The target is an N-acetyltransferase from Corynebacterium flavescens, or possibly one domain of it: MTASPVRILPLNRAEMTGPQLRHLLWLATEYDAERLDSCLREDLPSLGLIAAESDGELEGFAAYDNRGDQAVVEYIAVAESAQGRGLGTELIRHIRRETGRELYLETDDDAVGFYRALGFNIAAAPDDVRWAGRRRYSCRLA

The starting design is a 73-residue minibinder: SFLYPMDPASRERYLKRLLASVKIYARRGDEEYREAIRAVLGKLSPEDIERARELARADPEVFEELERILEES

Computed backbone of the complex, before any changes:
């Protein structure tokens, strides 16, 4: 089956409580079950939430905080089966277009190459207790 | 130092994120998570620790837990 067009749109209410979002959040965080549930219930509702959808399936998401001088991307993930289709890029571009602001995020060795290729400026970032022992990078797109 | 030059807004965001982690520990009592928090607190300047206290006062549970961790450092 050829890939259907992807749509980037606000995350809907059914998706907020669905298993696909929970899995995507786990991909972004590796949180255990209790932390995932807490994040879904208490953290995500205060953030801007966008979905990448294809054929009625939630294939990716991003969560961002647009309350300060920058748009801060807190979480972003693409389902394993949908990787390699540019969905991460489309999610980032959507946040840029929607906010019109400098983007900020922090990441690790696994994803820093993705952001470098998108033209983000990369610098060292402080350790994050959520991911102890991982080298952290700050990424900015002016 | 652990804190390379961060602007005030970035420093504030970092401290708030750290306190969110303290809140989760208070709910769970996770010793490994508590040790990770203590390690970061040990790298902060006294000024940053005092700011973290000020921010934590908005949530008594978080403040109480932060103080407990600091006393054990």
């Amino acid at each position: 089956m050829t890939a259907s067009p992807v749509r980037i749109l606000p995350l809907n209410r059914a998706e907020m409580t669905g298993p696909q979002l929970r899995h995507l959040l786990w991909l972004a965080t590796e949180y255990d079950a209790e932390r995932l549930d807490s994040c879904l219930r208490e953290d995500l509702p205060s953030l801007g939430l966008i979905a990448a959808e294809s054929d009625g399936e939630l294939e990716g998401f991003a969560a961002y905080d647009n309350r300060g001088d920058q748009a801060v991307v807190e979480y972003i993930a693409v389902a394993e089966s949908a990787q390699g289709r540019g969905l991460g890029t489309e999610l980032i571009r959507h946040i840029r277009r929607e906010t019109g602001r400098e983007l900020y995020l922090e990441t690790d060795d696994d994803a820093v190459g993705f952001y470098r290729a998108l033209g983000f400026n990369i610098a060292a970032a402080p350790d994050d207790v959520r991911w102890a022992g991982r080298r952290r990078y700050s990424c900015r797109l002016a | 130092s652990f804190l390379y030059p961060m602007d005030p807004a970035s420093r504030e965001r970092y401290l708030k994120r750290l306190l969110a982690s303290v809140k989760i520990y208070a709910r769970r009592g996770d010793e490994e998570y508590r040790e990770a928090i203590r390690a970061v607190l040990g790298k902060l300047s006294p000024e940053d620790i005092e700011r973290a206290r000020e921010l934590a006062r908005a949530d008594p549970e978080v403040f109480e837990e932060l103080e407990r961790i600091l006393e054990e450092s």

The site centres on a target loop running from Pro126 to Ala132, where hydrophobic and charged side chains mingle. It extends to strands bearing Val72, Tyr104, Glu106 and Arg140, and to a charged patch at Asp32, Glu34 and Arg35. The binder meets it with an N-terminal loop and two helices.

All structures and binding outcomes here come from computation, and none has been measured. Each mutant is made from the running best, initially the starting design, and compared with it.

Problem: Arg13, in the binder's first helix, rests against target Val72 and Tyr104. What does p.Arg13Asp do?

Solution: The mutant is expected to be a much weaker binder, and the model cannot place it reliably. Aspartate probably lacks the reach to cover those residues, and it brings negative charge to an already acidic neighbourhood.

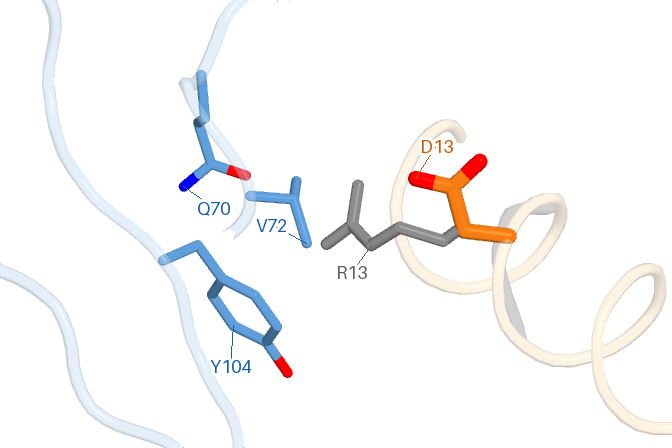
The p.Arg13Asp mutant is overlaid on the earlier pose near target Gln70, Val72 and Tyr104, with the old side chain gray, the new one orange and target residues blue. The close-ups each come from a single predicted structure, whose polar contacts are dashed; the text follows the consensus of the predictions, so the two can differ.

Problem: One turn along, binder Arg17 forms salt bridges with target Glu74 and Glu106, close to the like charge of target Arg130. How does p.Arg17Phe fare?

Solution: It is expected to hurt badly. No dependable binding arrangement emerges, plausibly because an uncharged ring cannot pair with the glutamates.

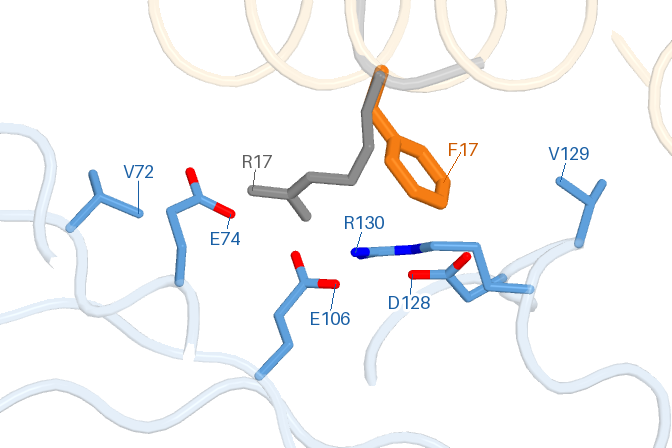
Overlaid on the earlier pose, p.Arg17Phe appears with target Glu74, Glu106 and Arg130.

Problem: In the first helix, Ser21 grazes target Val129 and Arg130, while Arg28 pairs with target Asp32 and Glu34 and leans on the latter. What follows from p.Ser21Phe+p.Arg28Gly?

Solution: This is a far poorer predicted binder, with an uncertain position on the target. Phenylalanine may crowd the target loop, and glycine may loosen the helix, but their effects cannot be separated.

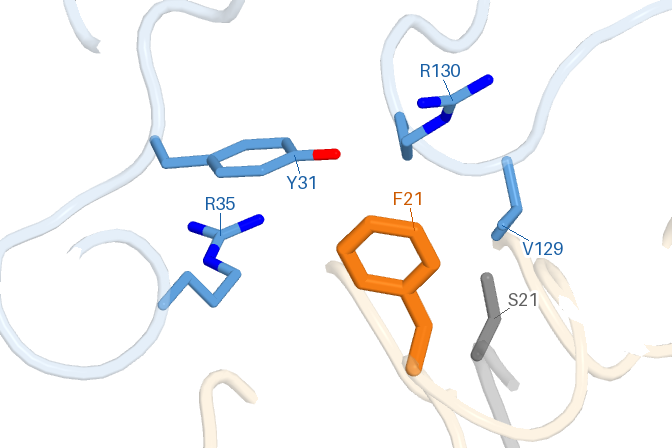
The p.Ser21Phe replacement is shown with target Tyr31, Arg35, Val129 and Arg130.

Problem: Binder Arg13 lies on target Val72 and Tyr104, and Ile37, in the second helix, touches target Val129. What about p.Arg13Leu+p.Ile37Arg?

Solution: The pair is expected to hurt greatly, leaving no trustworthy model of the complex. Leucine loses arginine's reach and charge, while the new arginine puts a charge against a hydrophobic valine. Either could be responsible.

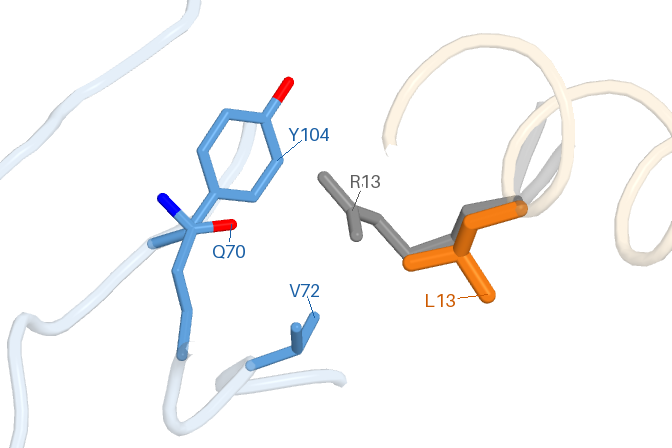
Here p.Arg13Leu is superimposed on the earlier pose beside target Gln70, Val72 and Tyr104.

Problem: Target Arg35 is flanked by Ile24 of the binder's first helix and hydrogen-bonded by Tyr33 of the second. How does p.Ile24Val+p.Tyr33Met compare?

Solution: A weaker binder is expected, and its placement is unsure. Valine offers less packing surface and methionine has no hydroxyl, so both could loosen the hold on target Arg35.

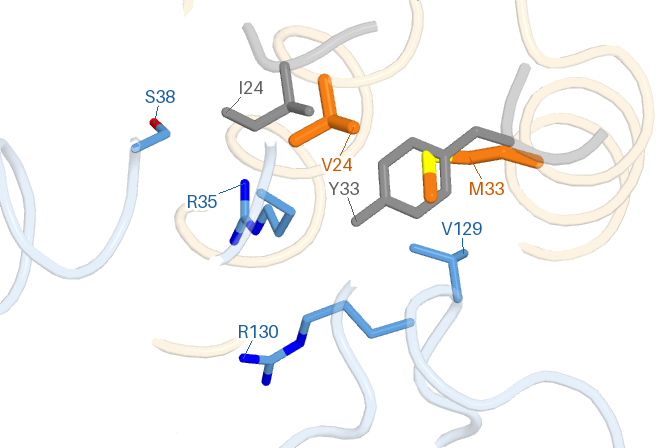
The replacements p.Ile24Val+p.Tyr33Met are drawn with target Arg35, Ser38, Val129 and Arg130.

Problem: Lys43, in the binder's second helix, makes a salt bridge with target Asp127. What happens with p.Lys43Glu?

Solution: The mutant is a much poorer predicted binder and finds no convincing fit. Reversing the charge probably turns attraction into repulsion.

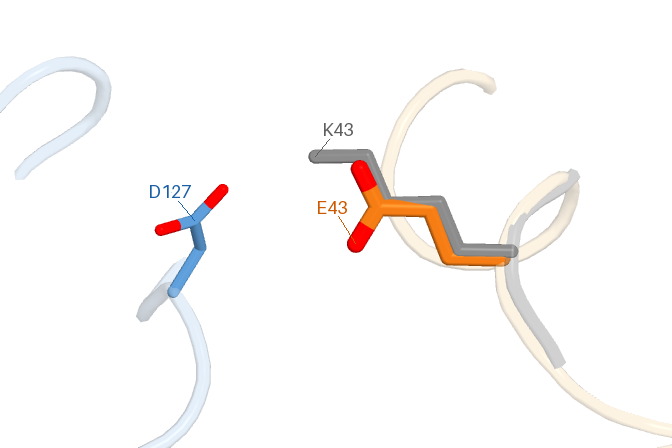
Target Asp127 is shown with p.Lys43Glu, superimposed on the earlier pose.

Problem: Binder Tyr33 hydrogen-bonds to target Arg35. What is the effect of p.Tyr33Ser?

Solution: Predicted binding is about the same. The short serine makes no lasting target contact, so the hydrogen bond appears dispensable. This casts suspicion on p.Ile24Val in the earlier pair, although methionine may behave differently from serine.

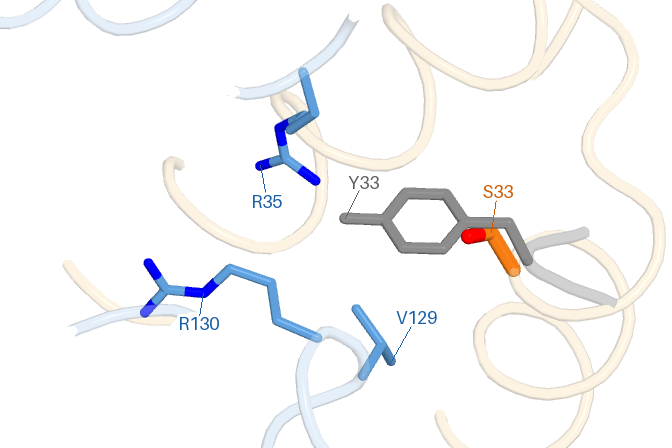
The p.Tyr33Ser replacement appears with target Arg35, Val129 and Arg130.

Problem: Binder Arg28 has salt bridges to target Asp32 and Glu34 and also rests against Glu34. What comes of p.Arg28Glu?

Solution: It is expected neither to help nor to hurt. Glutamate still lies against target Glu34 despite their like charges. The salt bridges seem to contribute little, perhaps because water screens them. The running best remains the starting design.

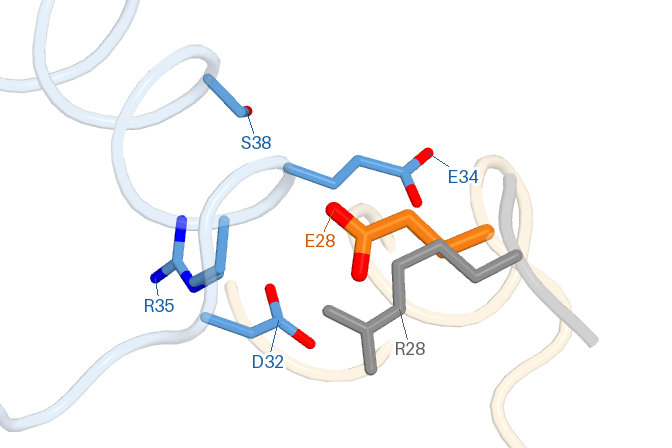
This view shows p.Arg28Glu with target Asp32, Glu34, Arg35 and Ser38.

Problem: Binder Lys43 pairs with target Asp127. How does p.Lys43Gln, polar but neutral, perform?

Solution: It is expected to be a far weaker binder, with no reliable placement. Glutamate and glutamine both lack lysine's positive charge, so losing the salt bridge may be enough to explain both results.

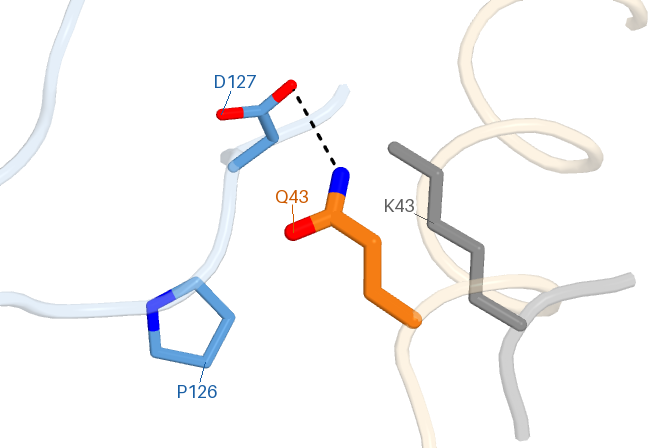
The p.Lys43Gln replacement is drawn beside target Pro126 and Asp127.

Problem: Binder Arg13 contacts target Val72 and Tyr104, and binder Lys43 pairs with target Asp127. What does p.Arg13Lys+p.Lys43Gln give?

Solution: It gives a much poorer predicted binder whose position is again unresolved. Since p.Lys43Gln has that effect alone, this mutant says little about lysine at position 13.

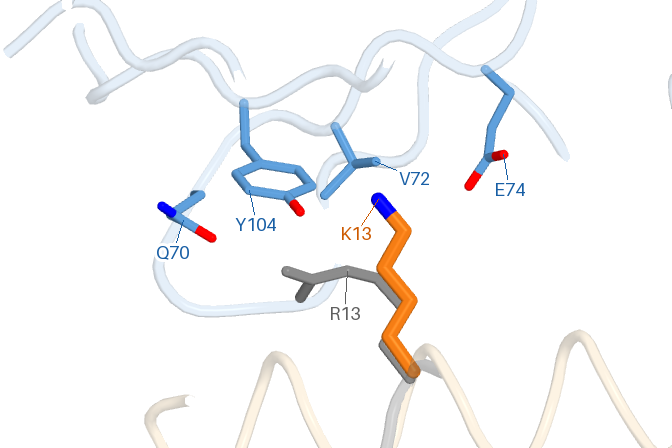
Laid onto the earlier pose, p.Arg13Lys is shown with target Gln70, Val72, Glu74 and Tyr104.

Problem: Arg27, in the first helix, pairs with target Glu42 but sits near target Arg41, and Ala36, in the second, touches target Val129. What results from p.Arg27His+p.Ala36Arg?

Solution: This mutant is expected to be a stronger binder and becomes the running best. Binder His27 makes no persistent target contact, while binder Arg36 lies along target Val129 and Ala132 and hydrogen-bonds to the Val129 backbone. Arginine's long stem and polar tip seem suited to this loop, but relief of repulsion at position 27 could also contribute.

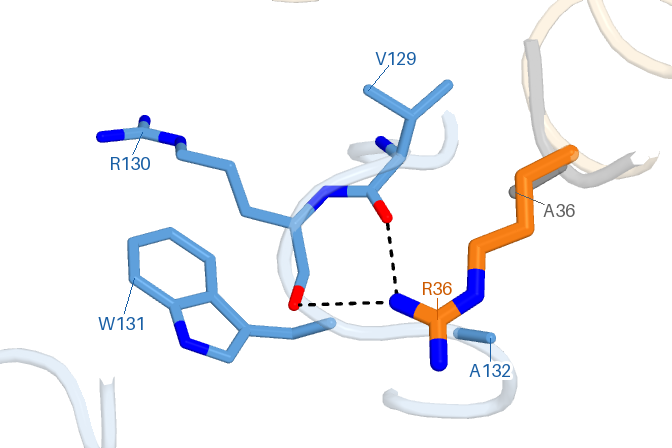
The p.Ala36Arg replacement is shown with target Val129, Arg130, Trp131 and Ala132.

Problem: Pro5, in the binder's N-terminal loop, has no regular contact with the target. What does p.Pro5Asn change?

Solution: It is expected to help and is carried forward. Asparagine makes no regular contact either, though binder Tyr33 now settles against target Arg130. The loop may be freer to adjust without proline, but the contacts offer no clear explanation.

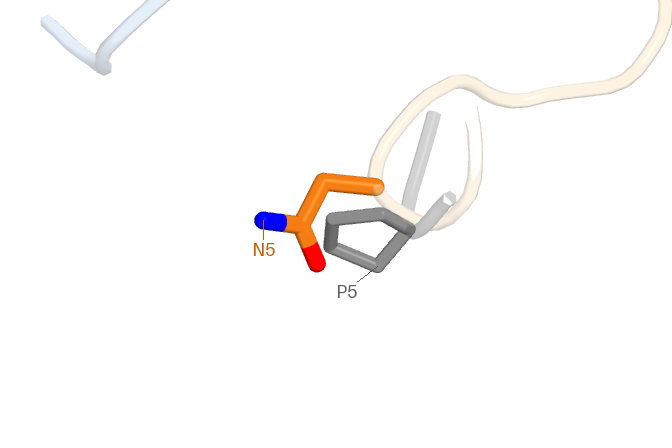
The p.Pro5Asn replacement is shown with no target residue near enough to draw.

Problem: Val40, in the binder's second helix, sits against target Val129. How does p.Val40Met turn out?

Solution: A much weaker binder is expected, and the model cannot settle on its position. The longer methionine may not fit a space that suits compact valine.

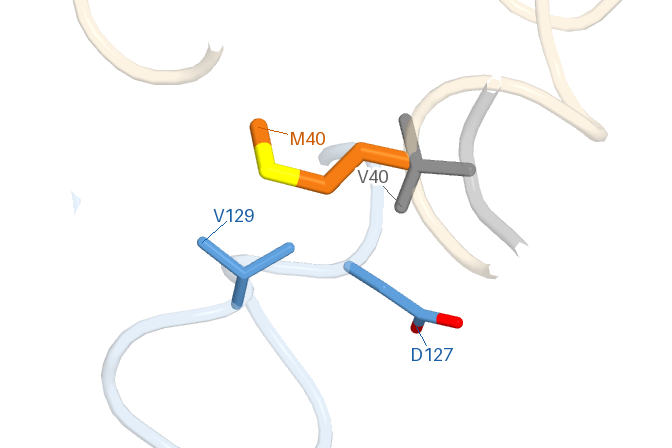
Overlaid on the earlier pose, p.Val40Met appears with target Asp127 and Val129.

Problem: Tyr25, in the binder's first helix, has no lasting target contact. What happens with p.Tyr25Glu?

Solution: Predicted binding hardly changes, and the replacement is not kept. Glutamate also stays clear of the target. Binder Tyr33 loses its contact with target Arg130, which suggests that this contact matters little.

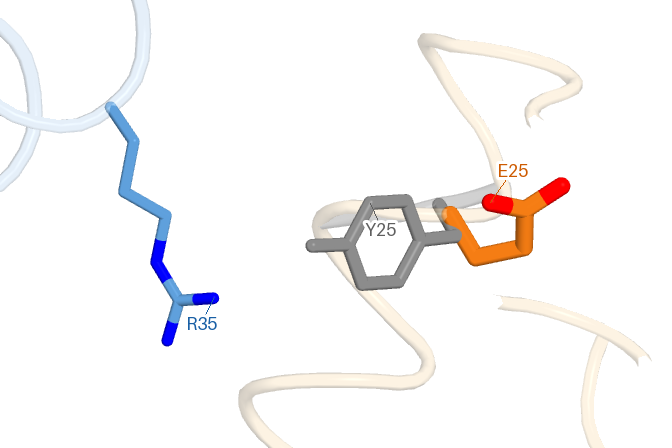
The p.Tyr25Glu replacement is drawn with target Arg35.

Problem: Leu3, in the binder's N-terminal loop, touches target Pro126, and binder Val40 touches target Val129. How does p.Leu3Gly+p.Val40Tyr fare?

Solution: The pair is expected to hurt severely, and no credible arrangement is found. Crowding by tyrosine would agree with the methionine result, but glycine also removes a hydrophobic contact, so the cause stays open.

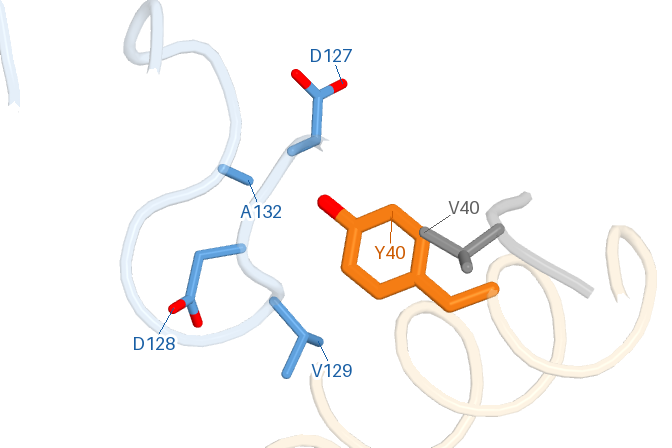
This view shows p.Val40Tyr with target Asp127, Asp128, Val129 and Ala132.

Problem: Ser10, early in the binder's first helix, hydrogen-bonds to target Arg140. What is the effect of p.Ser10Glu?

Solution: The mutant is a better predicted binder and takes over as the running best. Glutamate forms a salt bridge with target Arg140, hydrogen-bonds to target Gln70, and rests against Gln70 and Tyr104. Binder Asn5 now hydrogen-bonds to the backbone of target Ala124 and, through its own backbone, to target Arg140. Glutamate's reach and charge probably help secure this end of the binder.

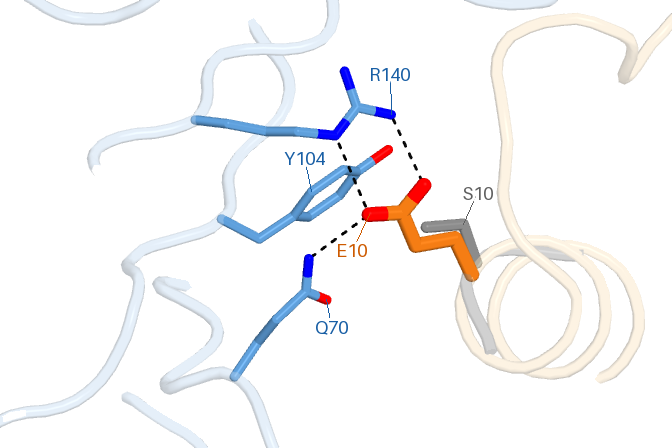
The p.Ser10Glu replacement appears with target Gln70, Tyr104 and Arg140.

Problem: In this running best, binder Lys43 still pairs with target Asp127. What does p.Lys43Gln do here?

Solution: Once more it is expected to be a far weaker binder, without a dependable placement. The contacts gained elsewhere apparently cannot make up for the lost salt bridge.

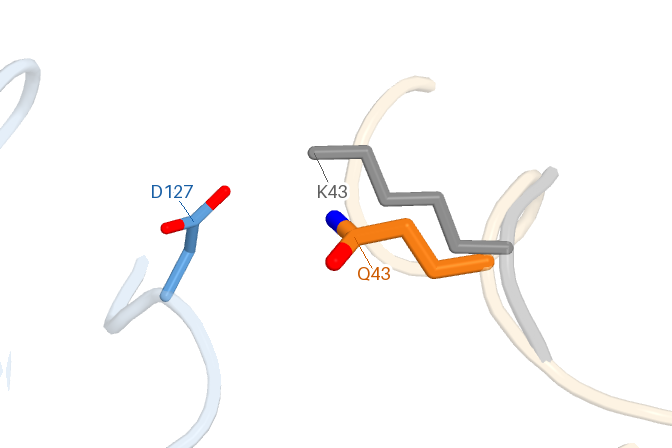
Superimposed on the earlier pose, p.Lys43Gln is shown with target Asp127.

The overall best carries p.Pro5Asn+p.Ser10Glu+p.Arg27His+p.Ala36Arg. It is a far better predicted binder than the starting design, and its interface is modelled with confidence.

Its sequence is: SFLYNMDPAERERYLKRLLASVKIYAHRGDEEYRERIRAVLGKLSPEDIERARELARADPEVFEELERILEES

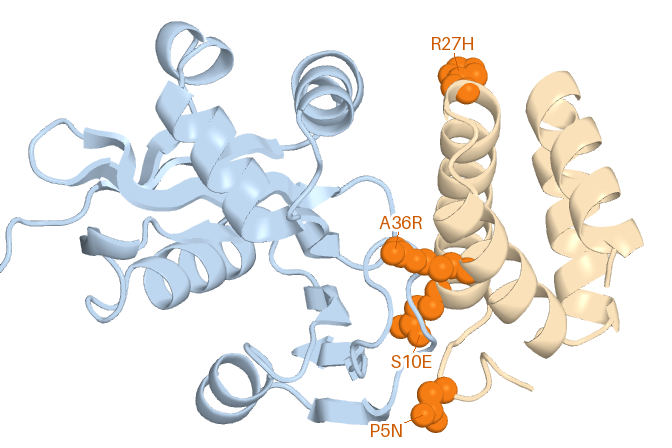
The whole final complex has the target in pale blue and the binder in pale orange, with side chains that differ from the start as orange spheres.

The predictions favor a binder that holds the target's Pro126 to Ala132 loop with both packing and charge. Binder Phe2, Leu3, Met6 and Tyr14 gather around target Pro126, and binder Leu18, Ile37 and Val40 around target Val129, though most are not tested individually. Position 40 appears to need a compact hydrophobic side chain, and position 43 a positive charge facing target Asp127. Arginine at 36, introduced together with histidine at 27, adds a hydrogen bond to the loop's backbone.

Along the target's strands, the predictions favor glutamate at binder position 10 for target Arg140, arginine at 13 over target Val72, and arginine at 17, which finally pairs with target Glu106 and Asp128. Asparagine is preferred to proline at binder position 5, while positions 25, 28 and 33 each tolerate a very different side chain. The changes to avoid, on these predictions, are removing the positive charge at 17 or 43, placing a short acidic residue at 13, and enlarging the side chain at 40.